Q: What is the target, and where does the binder sit on it?

A: It is a bacterial EndoU nuclease domain-containing protein from Lachnospiraceae. The binder, a nanobody, covers a site of strands, loops and a stretch of helix. All structures and outcomes here are computed, not measured, and real binding may differ.

Q: These are the starting sequences, each numbered sequentially rather than by an antibody scheme.

Target: MQAQDFSPEGAGMSSGDLNWDKVVSKKGETRIDHVNRHSTPNPQRTTHGVFNGNPQDIINQAWKNKGNVVPIDDGMGGKIYNIPYKNAGYESGSINAGAKMDYITIIVVDGTNDVIAAFPSFGDYVK

Starting nanobody: QVQLVESGGGLVQPGRSLRLSCAASGYVSGIYTIAWYRQAPGKQRELVASIFADDTTRYADSVKGRFTISRDNGKNTVYLQMNSLKPEDTAVYYCNVNVKKYWGQGTQVTVSS

Predicted structure:
Amino acid sequence: MQAQDFSPEGAGMSSGDLNWDKVVSKKGETRIDHVNRHSTPNPQRTTHGVFNGNPQDIINQAWKNKGNVVPIDDGMGGKIYNIPYKNAGYESGSINAGAKMDYITIIVVDGTNDVIAAFPSFGDYVK
Amino acid sequence: QVQLVESGGGLVQPGRSLRLSCAASGYVSGIYTIAWYRQAPGKQRELVASIFADDTTRYADSVKGRFTISRDNGKNTVYLQMNSLKPEDTAVYYCNVNVKKYWGQGTQVTVSS
């Protein structure tokens, strides 16, 4: 059992840095461009979290400190991590505006650290 | 409590298009992912397309290039534009919020000559 005690499931994956550099559009947009939409309010939506700080910095810090969070399978080769992060952001959407969000949700391609999406949340995805 | 209502299904010939709508109503905080699943008779329900809170989209390989998921900011409504429909797209299509948390009742899509 010592080999499994060295690195429980995904030690290299869970300890590595997130990959932000994957180009996702014809114009060279990256996942950073997408997460930066959560830098500004959007009250026209019912839910739109806004980071309390620099999105990439907060997301990277949450990932580094995710500990033993068990991810949720998204059904299409992605893994969803709901990571506790006190005062991660606030709700700017029309329902429950101003409410404190104490989670960072990070979605990665399964088996990699390639970011699919990330945003502040209430942490209420289904496990 | 979230109520999800799908619409736009129907019977069409191969090669034609349909546009499905999913309208969410009721008081709901925390809508982060909206997705379309489909289930053909005798098969398991499968994820077809999803859109995340940051508008990132993902698609099943079987529909890439033919289907487009989009969101209406002002109406809390998500659409699935389905082009170049094939008989194998025949299924009940379900709207889903937050990865299996909330489900609609489904809308039938039948592609047949």

The first step changes binder arginine 58 to asparagine. True or false: the variant is predicted to bind less tightly.

A: True, far less tightly. Arg58, in CDR2, forms a salt bridge with target Asp74, hydrogen-bonds to the Met76 backbone and rests against Met76 and Ile116. Asparagine is short and neutral, so it probably cannot replace those interactions. The variant has no reliable pose, and the starting design remains the current lead.

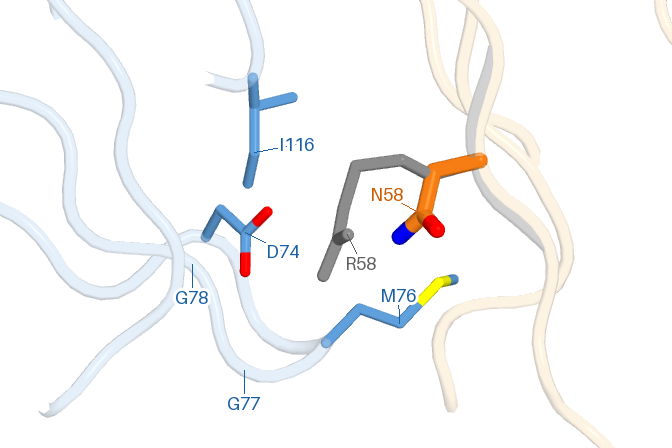
Arginine 58 to asparagine on the earlier pose, with the old side chain gray, the new one orange, and target residues including Asp74, Met76 and Ile116 blue. Throughout, dashed lines are the polar contacts of just the one model drawn; the text counts only contacts that most of the models share.

Q: Does changing arginine 58 to isoleucine reduce affinity?

A: Yes, predicted affinity drops sharply, again with no dependable placement. Isoleucine is hydrophobic, like target Met76 and Ile116, but offers no charge to Asp74 and no side-chain hydrogen bond. Nonpolar bulk alone seems insufficient, and Arg58 stays.

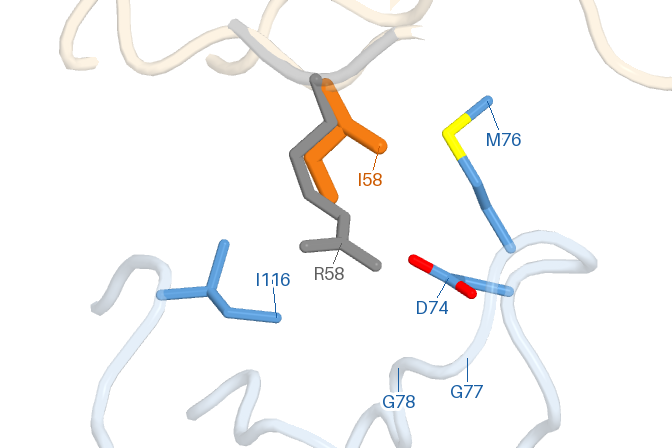
Arginine 58 to isoleucine on the earlier pose, near target Asp74, Met76 and Ile116.

Q: Would changing aspartate 55 to serine hurt the binder's grip?

A: No, modelled binding holds about steady. This CDR2 residue trades its salt bridge with target Arg45 for a hydrogen bond to the same partner, while some contacts shift elsewhere. A neutral polar link appears adequate, but with no clear gain the substitution is not kept.

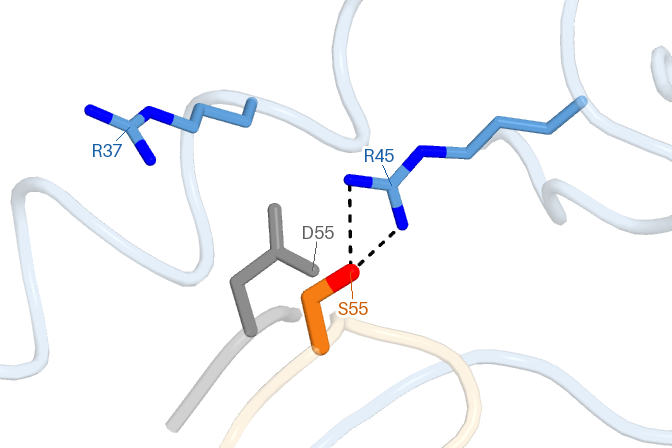
Aspartate 55 to serine, beside target Arg37 and Arg45.

Q: True or false: changing binder tyrosine 27 to serine loosens binding.

A: False; predicted binding is roughly equal. Neither side chain at this CDR1 position touches the target consistently, which may be why removing the ring costs so little. The current lead is unchanged.

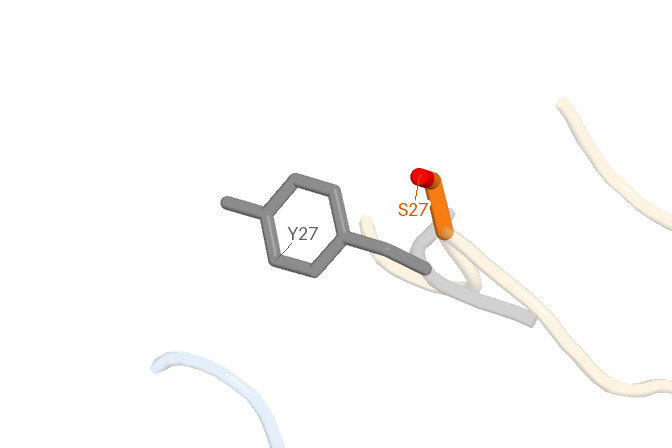
Tyrosine 27 to serine, with the old binder laid onto the new pose and no target residue close enough to draw.

Q: Does changing aspartate 54 to methionine reduce the binder's affinity?

A: Yes, computed affinity falls steeply. Asp54, in CDR2, hydrogen-bonds through its own backbone to target Arg37 and lies against Ala117. The variant cannot be placed with confidence, so its contacts are unknown, but a long nonpolar chain may be a poor substitute for a compact acid. Asp54 stays.

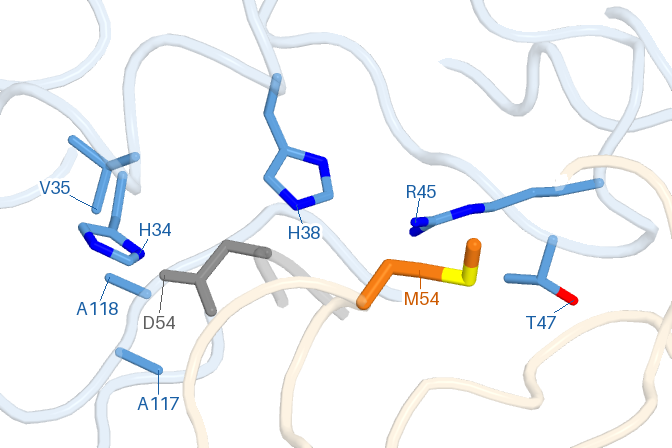
Aspartate 54 to methionine on the earlier pose, near target His34, His38 and Ala117.

Q: Would aspartate 54 to isoleucine hurt the grip?

A: Yes, it is expected to weaken binding greatly, and no trustworthy pose emerges. Isoleucine has the same backbone groups to offer target Arg37, so the likelier trouble is the lost carboxylate or the branched bulk. It is discarded.

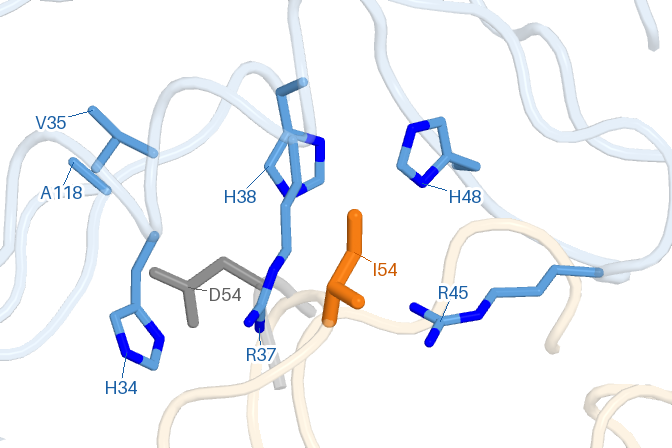
Aspartate 54 to isoleucine on the earlier pose, near target His34, Arg37 and His38.

Q: True or false: with binder valine 99 changed to lysine, binding is less tight.

A: False; it is predicted to be tighter, and this becomes the current lead. In CDR3, Val99 leans on target Tyr125, whereas Lys99 meets Ile72, presumably with its hydrocarbon stem. Binder Asp54 gains a hydrogen bond to target His34 and contact with Phe119. Binder Tyr32 gives up several contacts and hydrogen-bonds to target Glu91. The lysine makes no salt bridge, so the benefit may come from this wider resettling.

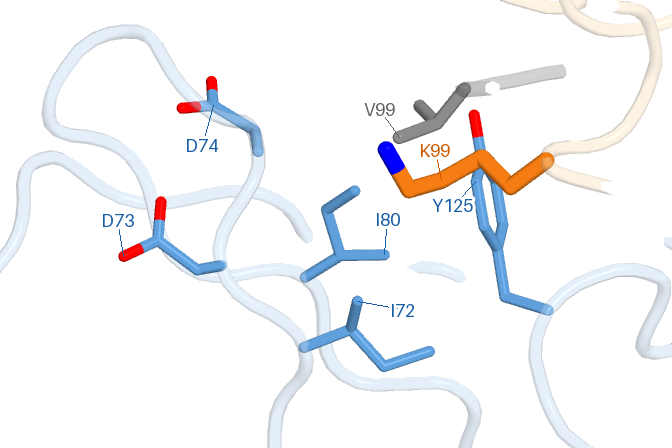
Valine 99 to lysine, with target Ile72, Asp74 and Tyr125.

Q: Does changing binder aspartate 54 to tyrosine reduce affinity in this new lead?

A: Yes, predicted affinity decreases greatly. Asp54 now hydrogen-bonds to target His34 through both backbone and side chain, and nestles against His34, His38 and Phe119. A large neutral ring probably cannot reproduce that arrangement. The variant lacks a convincing pose and is dropped.

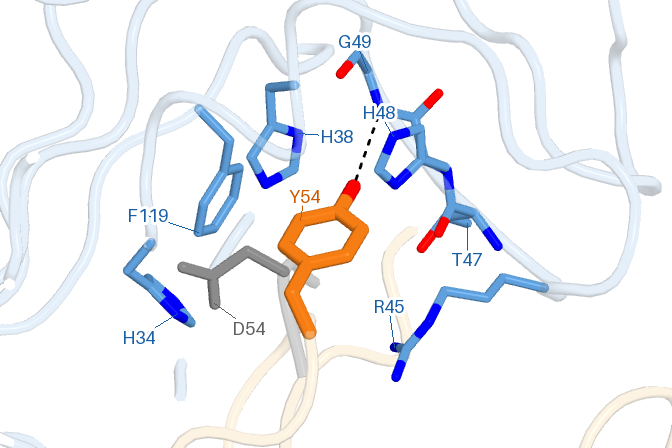
Aspartate 54 to tyrosine, among target His34, His38 and Phe119.

Q: Would changing glycine 30 to arginine hurt the binder's grip?

A: Yes, modelled binding weakens. Gly30, in CDR1, only grazes target Asn96, while arginine reaches Phe122 and forms a salt bridge with Asp124. However, hydrogen bonds vanish between binder Thr33 and target Tyr125, and between binder Thr56 and target Arg31. The losses elsewhere seem to outweigh the attractive new pair, and the current lead stands.

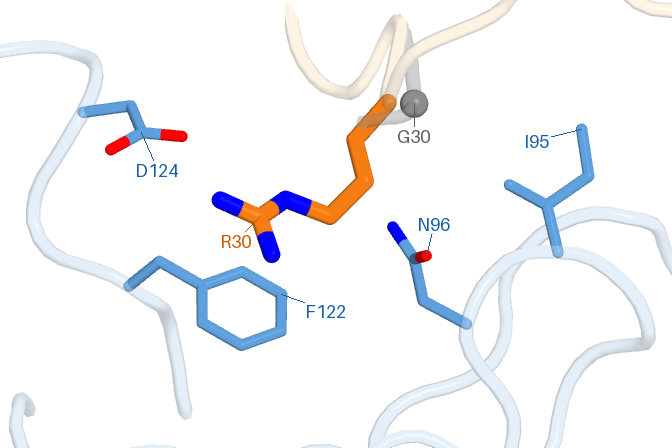
Glycine 30 to arginine, near target Asn96, Phe122 and Asp124.

Q: True or false: changing binder aspartate 54 to asparagine gives looser binding.

A: True, far looser in the prediction, with no reliable pose. Asparagine is nearly the same size as aspartate and can still hydrogen-bond, so bulk cannot be the whole explanation. The charged carboxylate itself seems to matter beside target His34 and His38. Asp54 is retained.

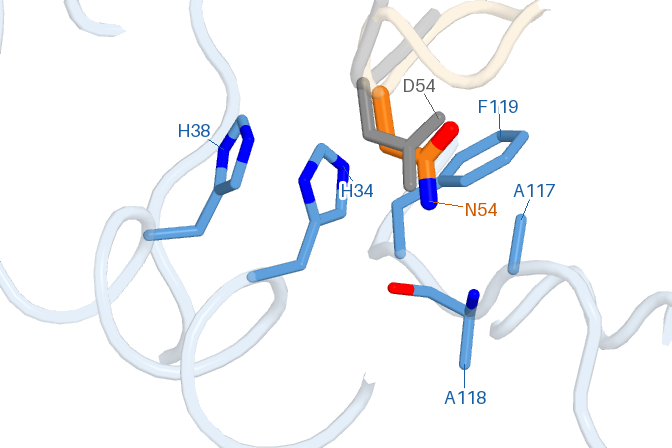
Aspartate 54 to asparagine on the earlier pose, beside target His34, His38 and Phe119.

Q: This step combines glycine 30 to arginine, isoleucine 34 to methionine and lysine 99 to valine. Does it reduce the binder's affinity?

A: No, computed affinity increases, and all three substitutions enter the current lead. Where glycine only skimmed target Asn96, Arg30 hydrogen-bonds to the target's Phe122 backbone and lies against Phe122 and Val126. Binder Met34, in CDR1, has no steady target contact, like the isoleucine before it. The restored Val99 keeps the contact with target Ile72, and binder Tyr32 shifts onto target Ile80 and Phe119. Arg30 alone fared worse, so its effect may depend on context, but no single substitution can take the credit.

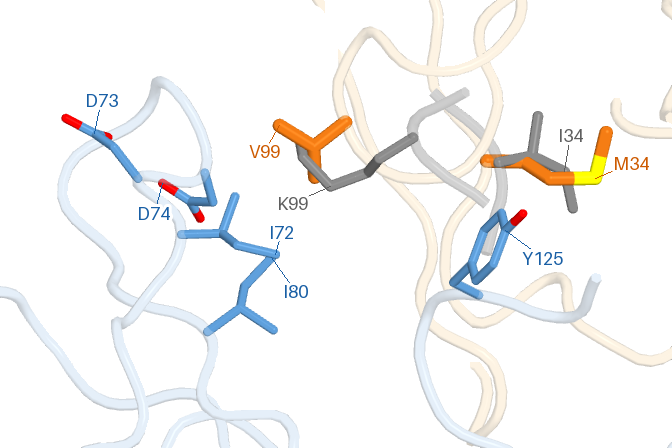
Lysine 99 to valine and isoleucine 34 to methionine, with target Ile72, Ile80 and Tyr125.

Q: Would aspartate 54 to phenylalanine, arginine 58 to valine and asparagine 98 to leucine together hurt the binder's grip?

A: Yes, predicted binding is much weaker, with no credible placement, so none is kept. Asn98, in CDR3, only brushes target Asp124, but the other two substitutions remove side chains bonded to target His34 and Asp74. Those losses are plausible causes, though this step cannot separate the three.

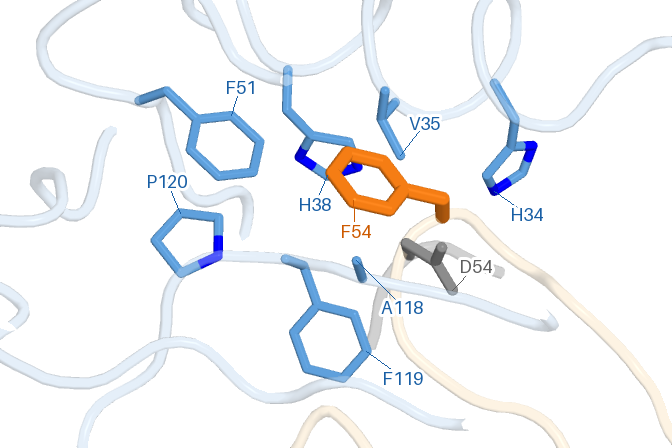
Aspartate 54 to phenylalanine on the earlier pose, near target His34, His38 and Phe119.

Q: True or false: changing binder phenylalanine 52 to tyrosine makes binding less tight.

A: True, and the predicted loss is large. Phe52, in CDR2, sits on a hydrophobic patch of target Ile80, Ile107 and Phe119. Tyrosine hydrogen-bonds to target Asp74 but keeps only Ile107 of that patch, and binder Tyr32 also loses target Ile80 and Phe119. Accommodating the hydroxyl apparently disrupts more than the new bond repays. Phe52 stays.

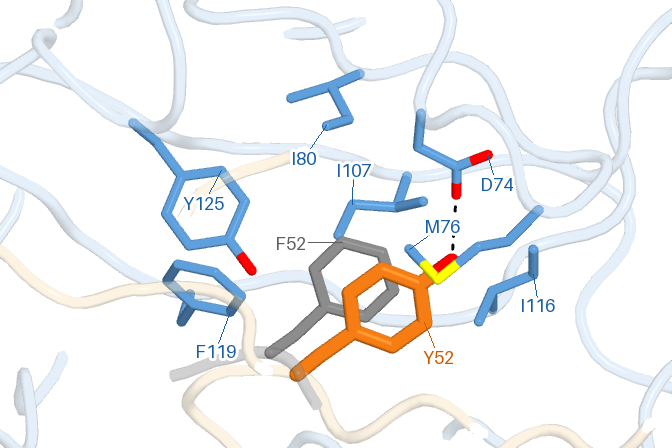
Phenylalanine 52 to tyrosine, with target Asp74, Ile80, Ile107 and Phe119.

Q: Does combining tyrosine 27 to phenylalanine, arginine 30 to tyrosine and tyrosine 32 to alanine reduce the binder's affinity?

A: Yes, modelled affinity decreases, and this CDR1 set is not adopted. Position 27 makes no lasting contact either way. Tyr30 touches target Phe122 and Asp124 but lacks arginine's hydrogen bond. Ala32 loses the ring's contacts with target Ile80, Phe119 and Asp124, and scarcely reaches Tyr125. Either loss could contribute.

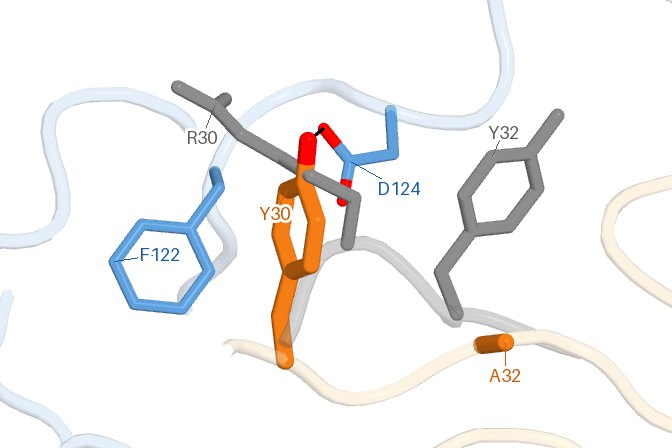
Arginine 30 to tyrosine and tyrosine 32 to alanine, with the old binder laid onto the new pose near target Phe122 and Asp124.

Q: Would changing aspartate 55 to glycine hurt the binder's grip?

A: Yes, binding is expected to weaken severely, so Asp55 remains. Its salt bridge with target Arg45 dwindles to a glancing touch. Since serine was tolerated in an earlier lead, the position may need some polar link to that arginine. Glycine's flexibility could also unsettle the loop.

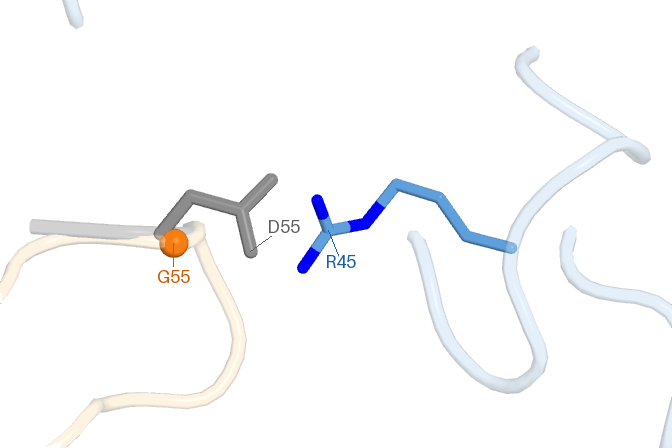
Aspartate 55 to glycine, beside target Arg45.

Q: True or false: changing binder alanine 53 to arginine loosens binding.

A: False; predicted binding is tighter, making this the current lead. Ala53, in CDR2, touches only target Phe119. Arginine keeps that contact, lies along target Thr47, hydrogen-bonds to it through its own backbone, and forms a salt bridge with target Glu91. Its length probably lets it reach the acid without giving up the nonpolar contact.

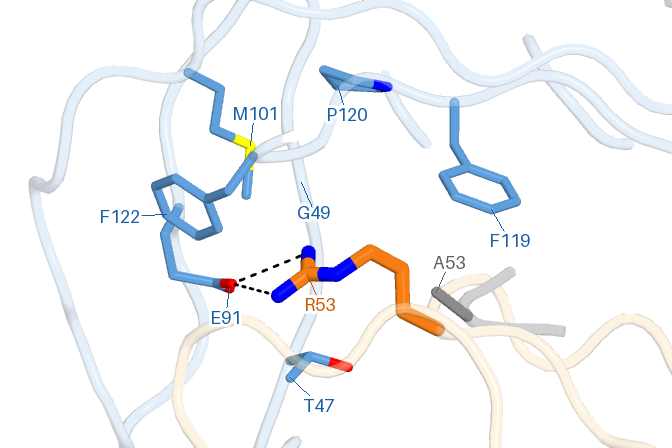
Alanine 53 to arginine, with target Thr47, Glu91 and Phe119.

Q: Does changing arginine 58 to methionine reduce the binder's affinity?

A: Yes, computed affinity falls a long way, and the pose becomes uncertain. Methionine could mimic arginine's stem against target Met76 and Ile116, but not its salt bridge to Asp74 or its hydrogen bond to the Met76 backbone. Together with asparagine and isoleucine, this suggests the charged tip is what counts. Arg58 is kept.

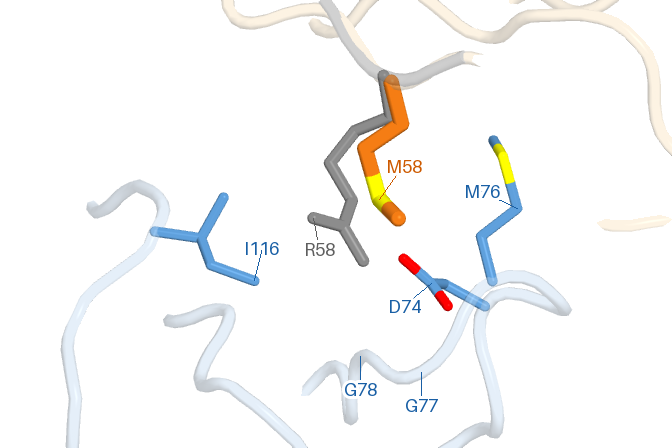
Arginine 58 to methionine on the earlier pose, near target Asp74, Met76 and Ile116.

Q: Which design comes out best overall?

A: The one that differs from the start by glycine 30 to arginine, isoleucine 34 to methionine and alanine 53 to arginine. It is predicted to bind far better than the starting nanobody, with a confidently modelled interface.

Final nanobody: QVQLVESGGGLVQPGRSLRLSCAASGYVSRIYTMAWYRQAPGKQRELVASIFRDDTTRYADSVKGRFTISRDNGKNTVYLQMNSLKPEDTAVYYCNVNVKKYWGQGTQVTVSS

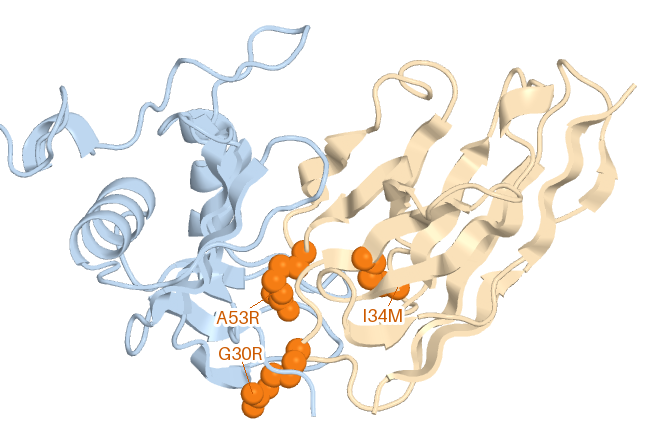
The final complex, with the target pale blue, the binder pale orange and side chains that differ from the start as orange spheres.

Q: So what does this target want from a binder?

A: The predictions favor an interface anchored by CDR2. That means Phe52 on the target's Ile80, Ile107 and Phe119, Arg53 reaching target Glu91, Asp54 beside target His34, and Arg58 paired with target Asp74. Binder position 55 suits a polar partner for target Arg45, either aspartate or serine.

Around that core they favor binder Arg30 near target Phe122, accompanied by binder Met34, and the Tyr32 ring against target Ile80, although that support comes from combined substitutions. At binder position 99, both valine and lysine can reach target Ile72.

They disfavor removing the binder's charge at 54 or 58, even with a similarly shaped residue, adding a hydroxyl at 52, or putting glycine at 55. A new hydrogen bond or salt bridge is not expected to help if it costs too much of the surrounding interface.